# Designing a nanobody against a TerB family protein

The target is a TerB family tellurite resistance protein from Spirosoma, possibly a single domain of it.

Target sequence: MYSPEISLGFGSIVYALSKLDGHVQKEETQIAQFLLSEGPHSALALSGYFLRESVQESAEDAYAFGMRRLIDKRAELTERTKRRFVTILLRVARSHEGMSPAELLFIRTFWRDIQPL

Starting nanobody, numbered sequentially along the chain: QVQLVESGGGLVQAGGSLRLSCAASGSTSGILEMGWYRQAPGKQRELVATINKFGVIKYADSVKGRFTISRDNAKNTVYLQMNSLKPEDTAVYYCRHKFFTSSGTEAYWGQGTQVTVSS

Co-folded model of the target and the binder:
Amino acid sequence: MYSPEISLGFGSIVYALSKLDGHVQKEETQIAQFLLSEGPHSALALSGYFLRESVQESAEDAYAFGMRRLIDKRAELTERTKRRFVTILLRVARSHEGMSPAELLFIRTFWRDIQPL
Amino acid sequence: QVQLVESGGGLVQAGGSLRLSCAASGSTSGILEMGWYRQAPGKQRELVATINKFGVIKYADSVKGRFTISRDNAKNTVYLQMNSLKPEDTAVYYCRHKFFTSSGTEAYWGQGTQVTVSS
Repeated sequence: MYSPEISLGFGSIVYALSKLDGHVQKEETQIAQFLLSEGPHSALALSGYFLRESVQESAEDAYAFGMRRLIDKRAELTERTKRRFVTILLRVARSHEGMSPAELLFIRTFWRDIQPL
Repeated sequence: QVQLVESGGGLVQAGGSLRLSCAASGSTSGILEMGWYRQAPGKQRELVATINKFGVIKYADSVKGRFTISRDNAKNTVYLQMNSLKPEDTAVYYCRHKFFTSSGTEAYWGQGTQVTVSS
């Protein structure tokens, strides 16, 4: 499966989605934890998420960190993996009270940015 | 090599309006966030408004409802529409852009534009 670096990076991207409006919702955190725990290198994916939450990293900085990890390891990103990442983001965004316009734009932006990798 | 150029500052009476512009030139791919900060004499520079790559907007509480940030991505330009101006809005206004680079993220600042609101 893909290397630990991708798991770390994706955990950071899930955090960036959760942080978009400046507040991380408890239900979003619970779903993110569950979904990241099912993937490869889950301890690192969770660290990518919760370390950033502990220091209240901005969404844009967390996105940049995560994308750098994915870009550096792009040879390991299959189309199936890219689609699974988007599916996880959709499930986190819809976990409680529906998806905001900002969350939709985030996910569209991520898909656009990851497609050429 | 990014250069940020602010324009639109000046002197205006209380209750008036101004529109600031900040155009980015040079290597402008990878913009993560654009925004406005201000610094009054003897005070620390403070955030006024930001808009990030995902369209998420933040305002300082002191300007909510009076100021509107917007952008034109095709021109790499961010705007600040300032309505119902008050003397306490008097400051040098700086634009700031944050970029995704090979070494992480980097921030660039403009030279600043003076806004003076007279009573």

Nothing here is measured in a lab: every structure and outcome is a computed prediction.

## The CDR2 and CDR3 loops

What is the binding outcome of G55K/F100L?

Prediction: A reduction relative to the starting design, which remains the reference. Binder F100 lies against target A64, M67, R68 and I71, whereas the smaller leucine reaches only A64. Binder K55 meets target L105, which glycine hardly reaches, and binder L32 and K53 pick up target A64 and Y63, respectively. These gains may not offset the lost aromatic surface, though either mutation could be responsible.

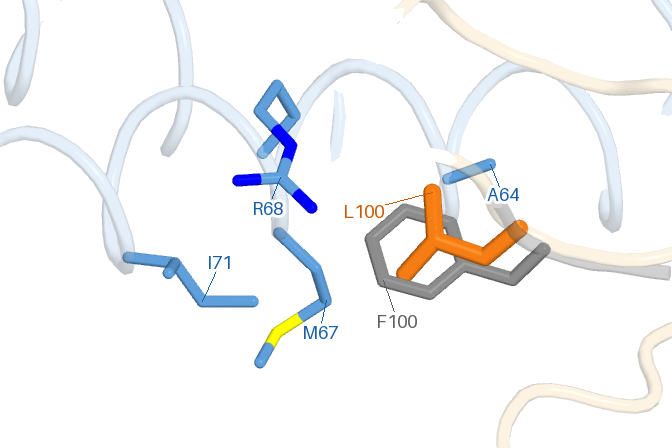
F100L beside target A64, M67, R68 and I71, with the old side chain gray, the new one orange and target residues blue. Each close-up shows one of several predicted models, with close polar atoms joined by dashes; the discussion ignores those that don't recur across predictions.

Should we expect N52Y to leave binding intact, or change it?

Prediction: Change it, much for the worse. Binder N52 only grazes target E60, and with tyrosine the nanobody has no reliable placement. The site probably lacks room for a large ring.

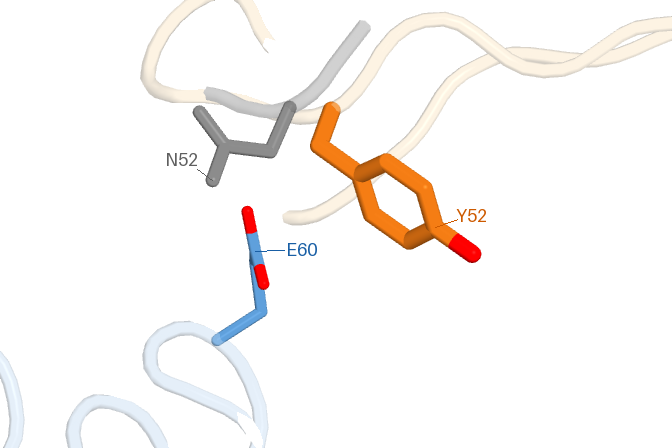
N52Y near target E60.

Does K53L/F100M improve recognition of the target?

Prediction: Yes, and this design becomes the reference. Binder K53 touches target T109 and forms a salt bridge with D113, but sits near the like charge of R112. Leucine instead rests on target E60 and Y63, plausibly benefiting from nonpolar contact and relief from repulsion. Binder M100 keeps only target A64 of the phenylalanine's partners, and binder L32 joins it there. Neither mutation can take the credit alone.

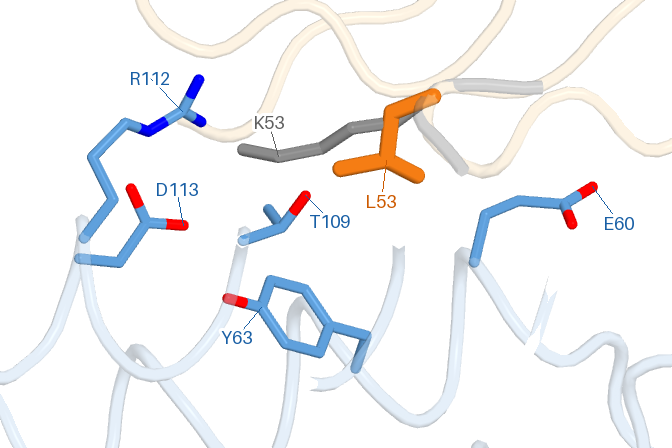
K53L with target E60, Y63, T109, R112 and D113.

## Around target A64 and R68

Is L32R/M100L an improvement or a regression against the reference?

Prediction: A large regression. Binder L32 and M100 both cover target A64, and replacing them leaves the binding position uncertain. A charged arginine may suit this small nonpolar patch poorly, although the effect of leucine at 100 cannot be separated out.

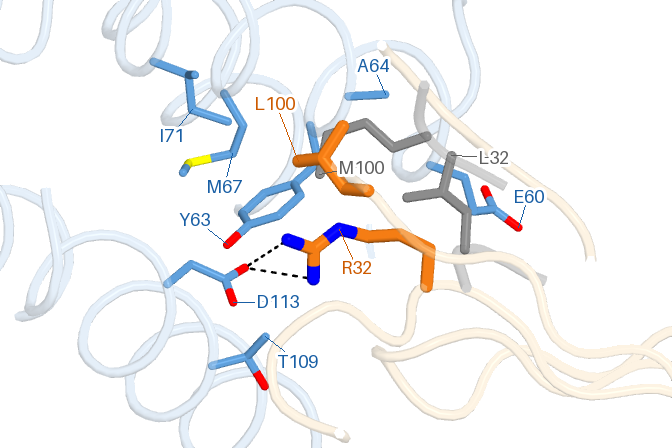
L32R/M100L near target E60, Y63, A64 and M67.

What does L32F/S102G do to binding?

Prediction: It reduces it sharply, and no dependable complex emerges. In the reference, binder L32 fits against target A64 and binder S102 just brushes target R68. Phenylalanine preserves nonpolar character but may be too bulky, while glycine may loosen CDR3.

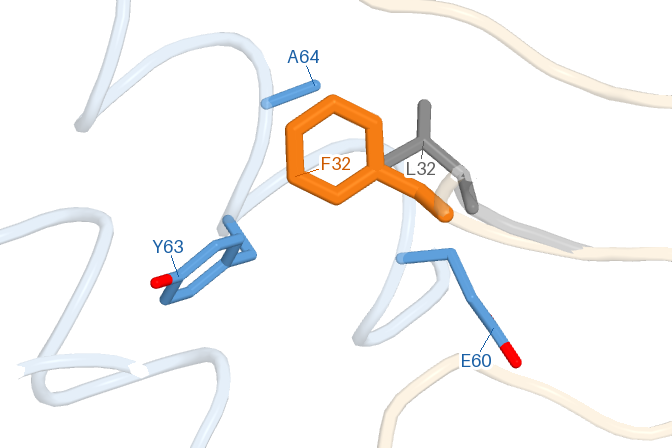
L32F near target E60, Y63 and A64.

Would T105N leave binding as it is, or alter it?

Prediction: Alter it for the better, so T105N is carried forward. Binder T105 in CDR3 scarcely reaches target D61 and A64, whereas asparagine hydrogen bonds to target D61 and R68. Its amide can both donate and accept hydrogen bonds, which likely suits these oppositely charged partners.

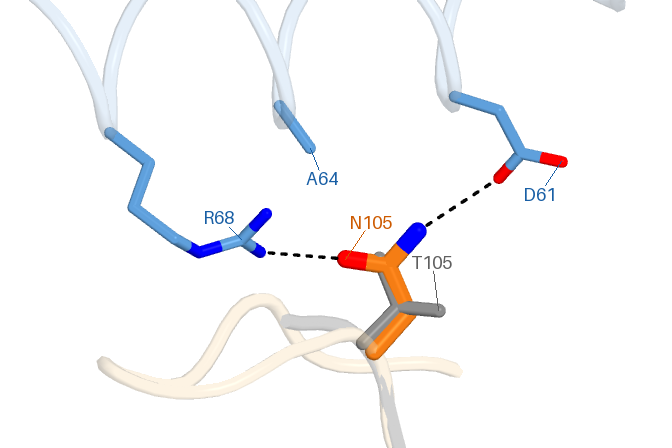
T105N with target D61, A64 and R68.

## In and around the site at target E60

Does L53E/S103Y give better recognition of the target?

Prediction: No, recognition worsens greatly, with no convincing placement. Binder L53 rests on target E60 and Y63, so glutamate could bring two negative charges together. The mutation of binder S103, at the fringe of target R68, adds bulk that may also matter.

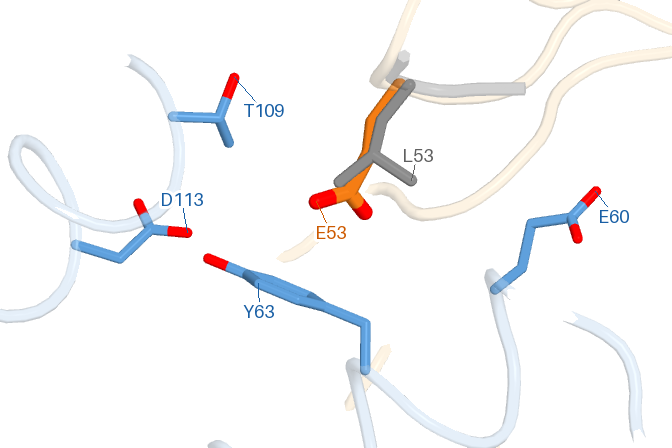
L53E near target E60, Y63, T109 and D113.

Compared with the reference, is L32N/L53I a step forward or back?

Prediction: A long step back, leaving the nanobody's orientation unresolved. Asparagine puts a polar group where binder L32 covers target A64. Isoleucine matches binder L53 in size but branches nearer the backbone, and so may fit differently against target E60 and Y63.

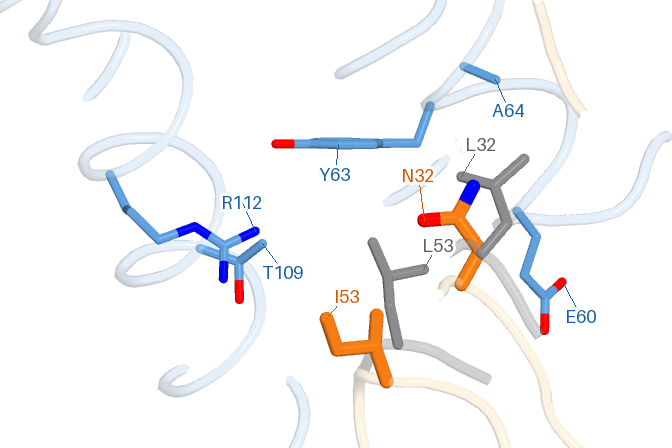
L32N/L53I near target E60, Y63 and A64.

What is the binding outcome of M34E?

Prediction: No meaningful shift, and the reference keeps M34. Neither side chain makes a lasting contact with the target. This position usually points into a nanobody's core, so the result should not be taken to mean that a charge there is harmless to folding.

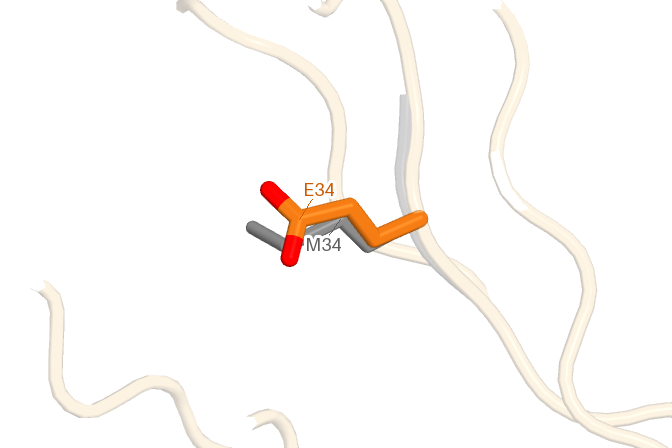
M34E, with no target residue close enough to draw.

Should we expect L53K/S102D to preserve binding, or change it?

Prediction: Change it, for the worse. Restoring binder K53 recovers target T109 and the D113 salt bridge, along with the unfavorable proximity to R112. Target Y63 stays in contact, but target E60 loses its packing against binder positions 52 and 53. Binder D102 turns a glancing contact with target R68 into a salt bridge. The added salt bridges apparently do not compensate, perhaps because exposed charges already interact well with water.

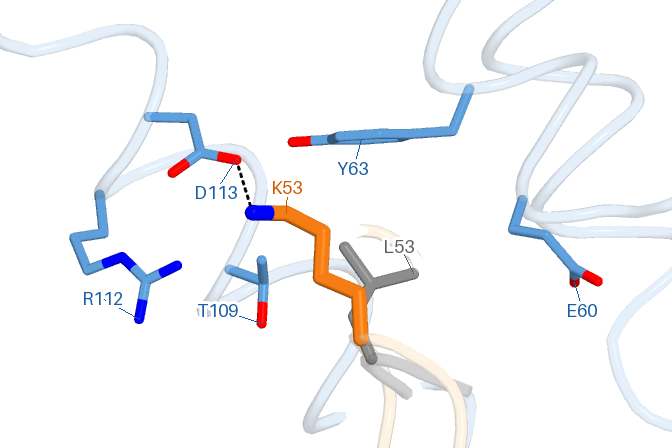
L53K with target E60, Y63, T109, R112 and D113.

Is the target recognized better with L32K/N52Y?

Prediction: No, far less well, and the complex cannot be modelled with confidence. Binder N52 now nestles against target E60 and hydrogen bonds to it, while binder L32 covers target A64. Tyrosine at 52 is already disruptive alone, so this design says little about lysine at 32.

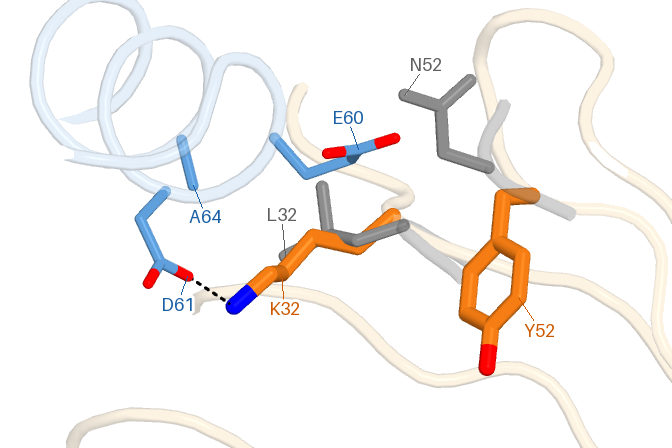
L32K/N52Y near target E60, D61 and A64.

## Loop contacts from target L20 to F106

Is G55N/G104S an improvement or a regression?

Prediction: An improvement, and both mutations enter the reference. Binder N55 settles against target L105, which glycine only skims. Binder position 104 keeps its backbone hydrogen bond to target R68, and serine may steady the loop. Lysine at 55 also reaches target L105, in a design that fares worse, so that contact alone does not guarantee a gain.

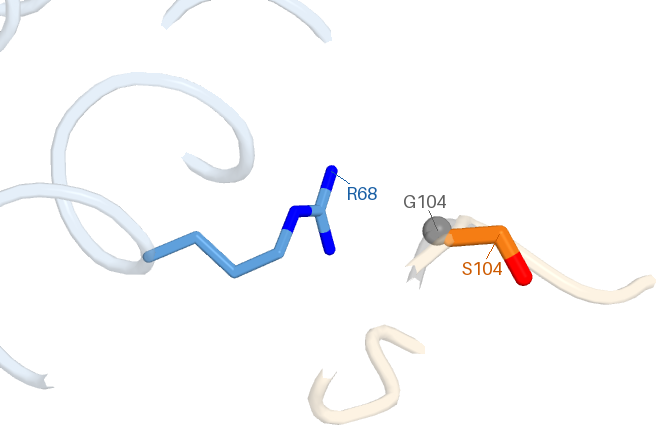
G104S beside target R68.

How does binding respond to L53V/F54Y?

Prediction: It falls steeply, with no trustworthy arrangement of the two proteins. Binder F54 sits among target L20, Y63, F106 and T109, a largely nonpolar site where an added hydroxyl may be hard to bury. Valine also shortens the binder side chain that reaches target E60 and Y63.

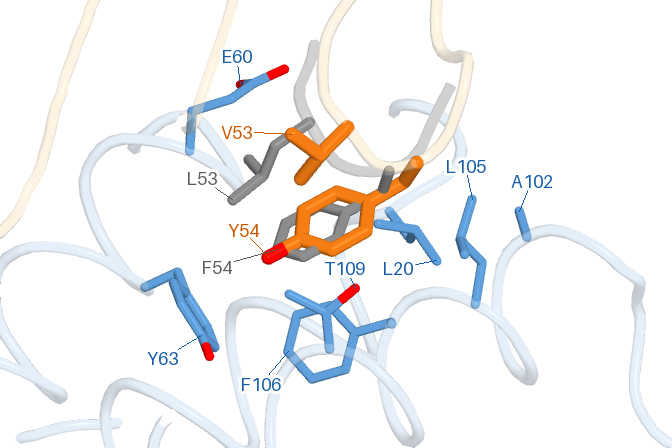
L53V/F54Y near target L20, E60, Y63, F106 and T109.

Would K98D/S102R leave binding intact, or shift it?

Prediction: Shift it, much for the worse, and the docking becomes uncertain. Binder K98 forms a salt bridge with target D61, which aspartate would probably repel. Arginine in place of binder S102, which barely reaches target R68, could introduce a second clash of like charges.

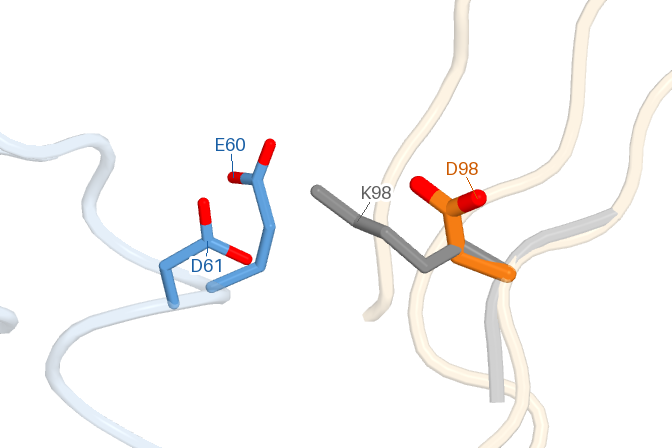
K98D near target E60 and D61, with the variant laid onto the earlier design's pose.

Does L32G/M100N improve recognition?

Prediction: No, recognition deteriorates greatly, and no clear binding mode remains. Binder M100 by now spans target A64, M67 and R68, with binder L32 also on A64. Removing one side chain and making the other short and polar likely strips this patch of its nonpolar cover.

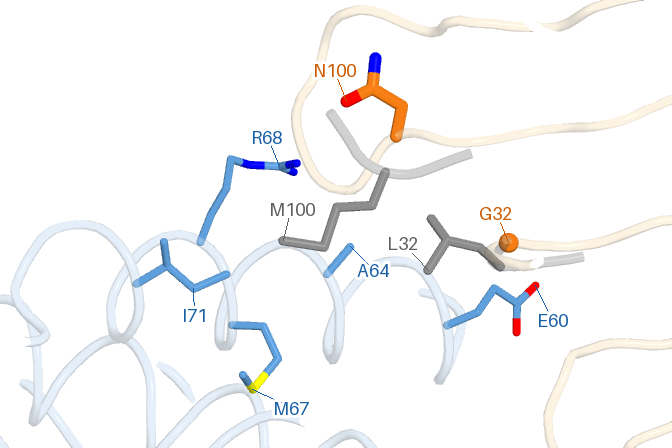
L32G/M100N near target A64, M67 and R68, with the variant laid onto the earlier design's pose.

Is E33V/F54I better or worse than the reference?

Prediction: Far worse, with no reliable fit to the target. Valine removes the negative charge of binder E33 near target E60, which might seem helpful. However, isoleucine may be unable to replace the ring of binder F54 among target L20, Y63, F106 and T109. Whether E33V would help alone remains open.

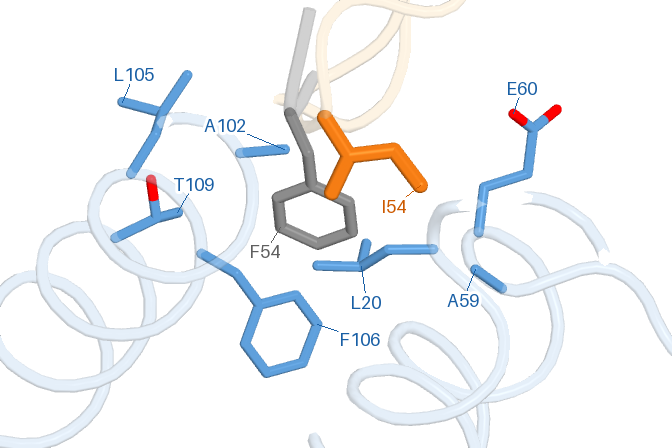
F54I near target L20, L105, F106 and T109.

What is the binding outcome of L32V/V56I?

Prediction: A large reduction. Binder V56 only grazes target L20 and A102, and the longer isoleucine makes firmer contact with L20. However, valine at binder position 32 merely brushes target E60 and A64, losing leucine's close fit on A64, and binder S104 loses its backbone hydrogen bond to target R68. These losses plausibly outweigh the gain.

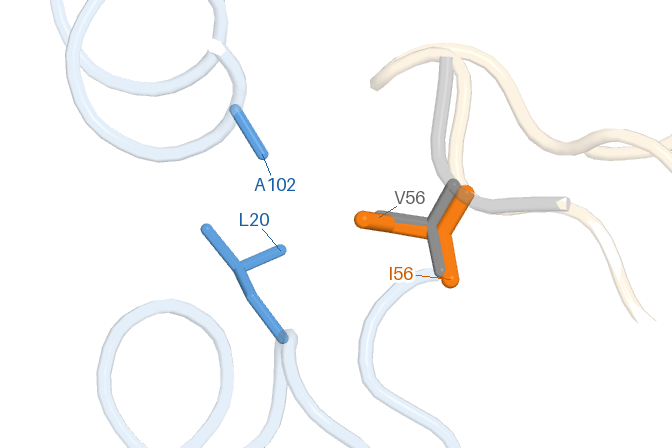
V56I beside target L20 and A102.

## What this target wants

The best design carries K53L/G55N/F100M/G104S/T105N. It is predicted to bind far better than the starting nanobody, with a confidently modelled interface on the target's helices.

Final sequence: QVQLVESGGGLVQAGGSLRLSCAASGSTSGILEMGWYRQAPGKQRELVATINLFNVIKYADSVKGRFTISRDNAKNTVYLQMNSLKPEDTAVYYCRHKFMTSSSNEAYWGQGTQVTVSS

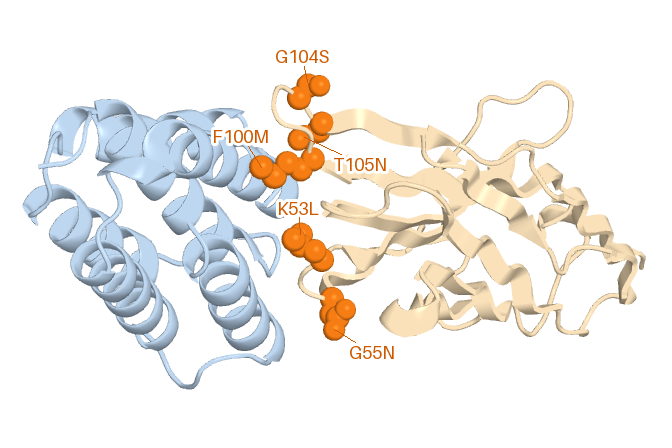
The final complex, with the target pale blue, the binder pale orange and side chains that differ from the start as orange spheres.

The predictions favor well-fitted nonpolar side chains at four binder positions: F54 among target L20, Y63, F106 and T109; L53 on target E60 and Y63; L32 on target A64; and M100 across target A64, M67 and R68. Shape seems to matter as much as chemistry, since even conservative replacements fare badly, although these positions are only ever changed alongside another.

Around this packing, they favor compact polar side chains and complementary charge. Binder N52 hydrogen bonds to target E60, binder K98 pairs with target D61, and binder N105, the only gain traced to a single mutation, links target D61 and R68. The backbones of binder T101 and S104 also hold target R68, while binder N55 rests on target L105.

The predictions most clearly discourage tyrosine at binder position 52. With less certainty, they also argue against charge at 32 or 53, reversing the charge at 98, replacing the phenylalanine at 54, and trading snug packing for extra salt bridges.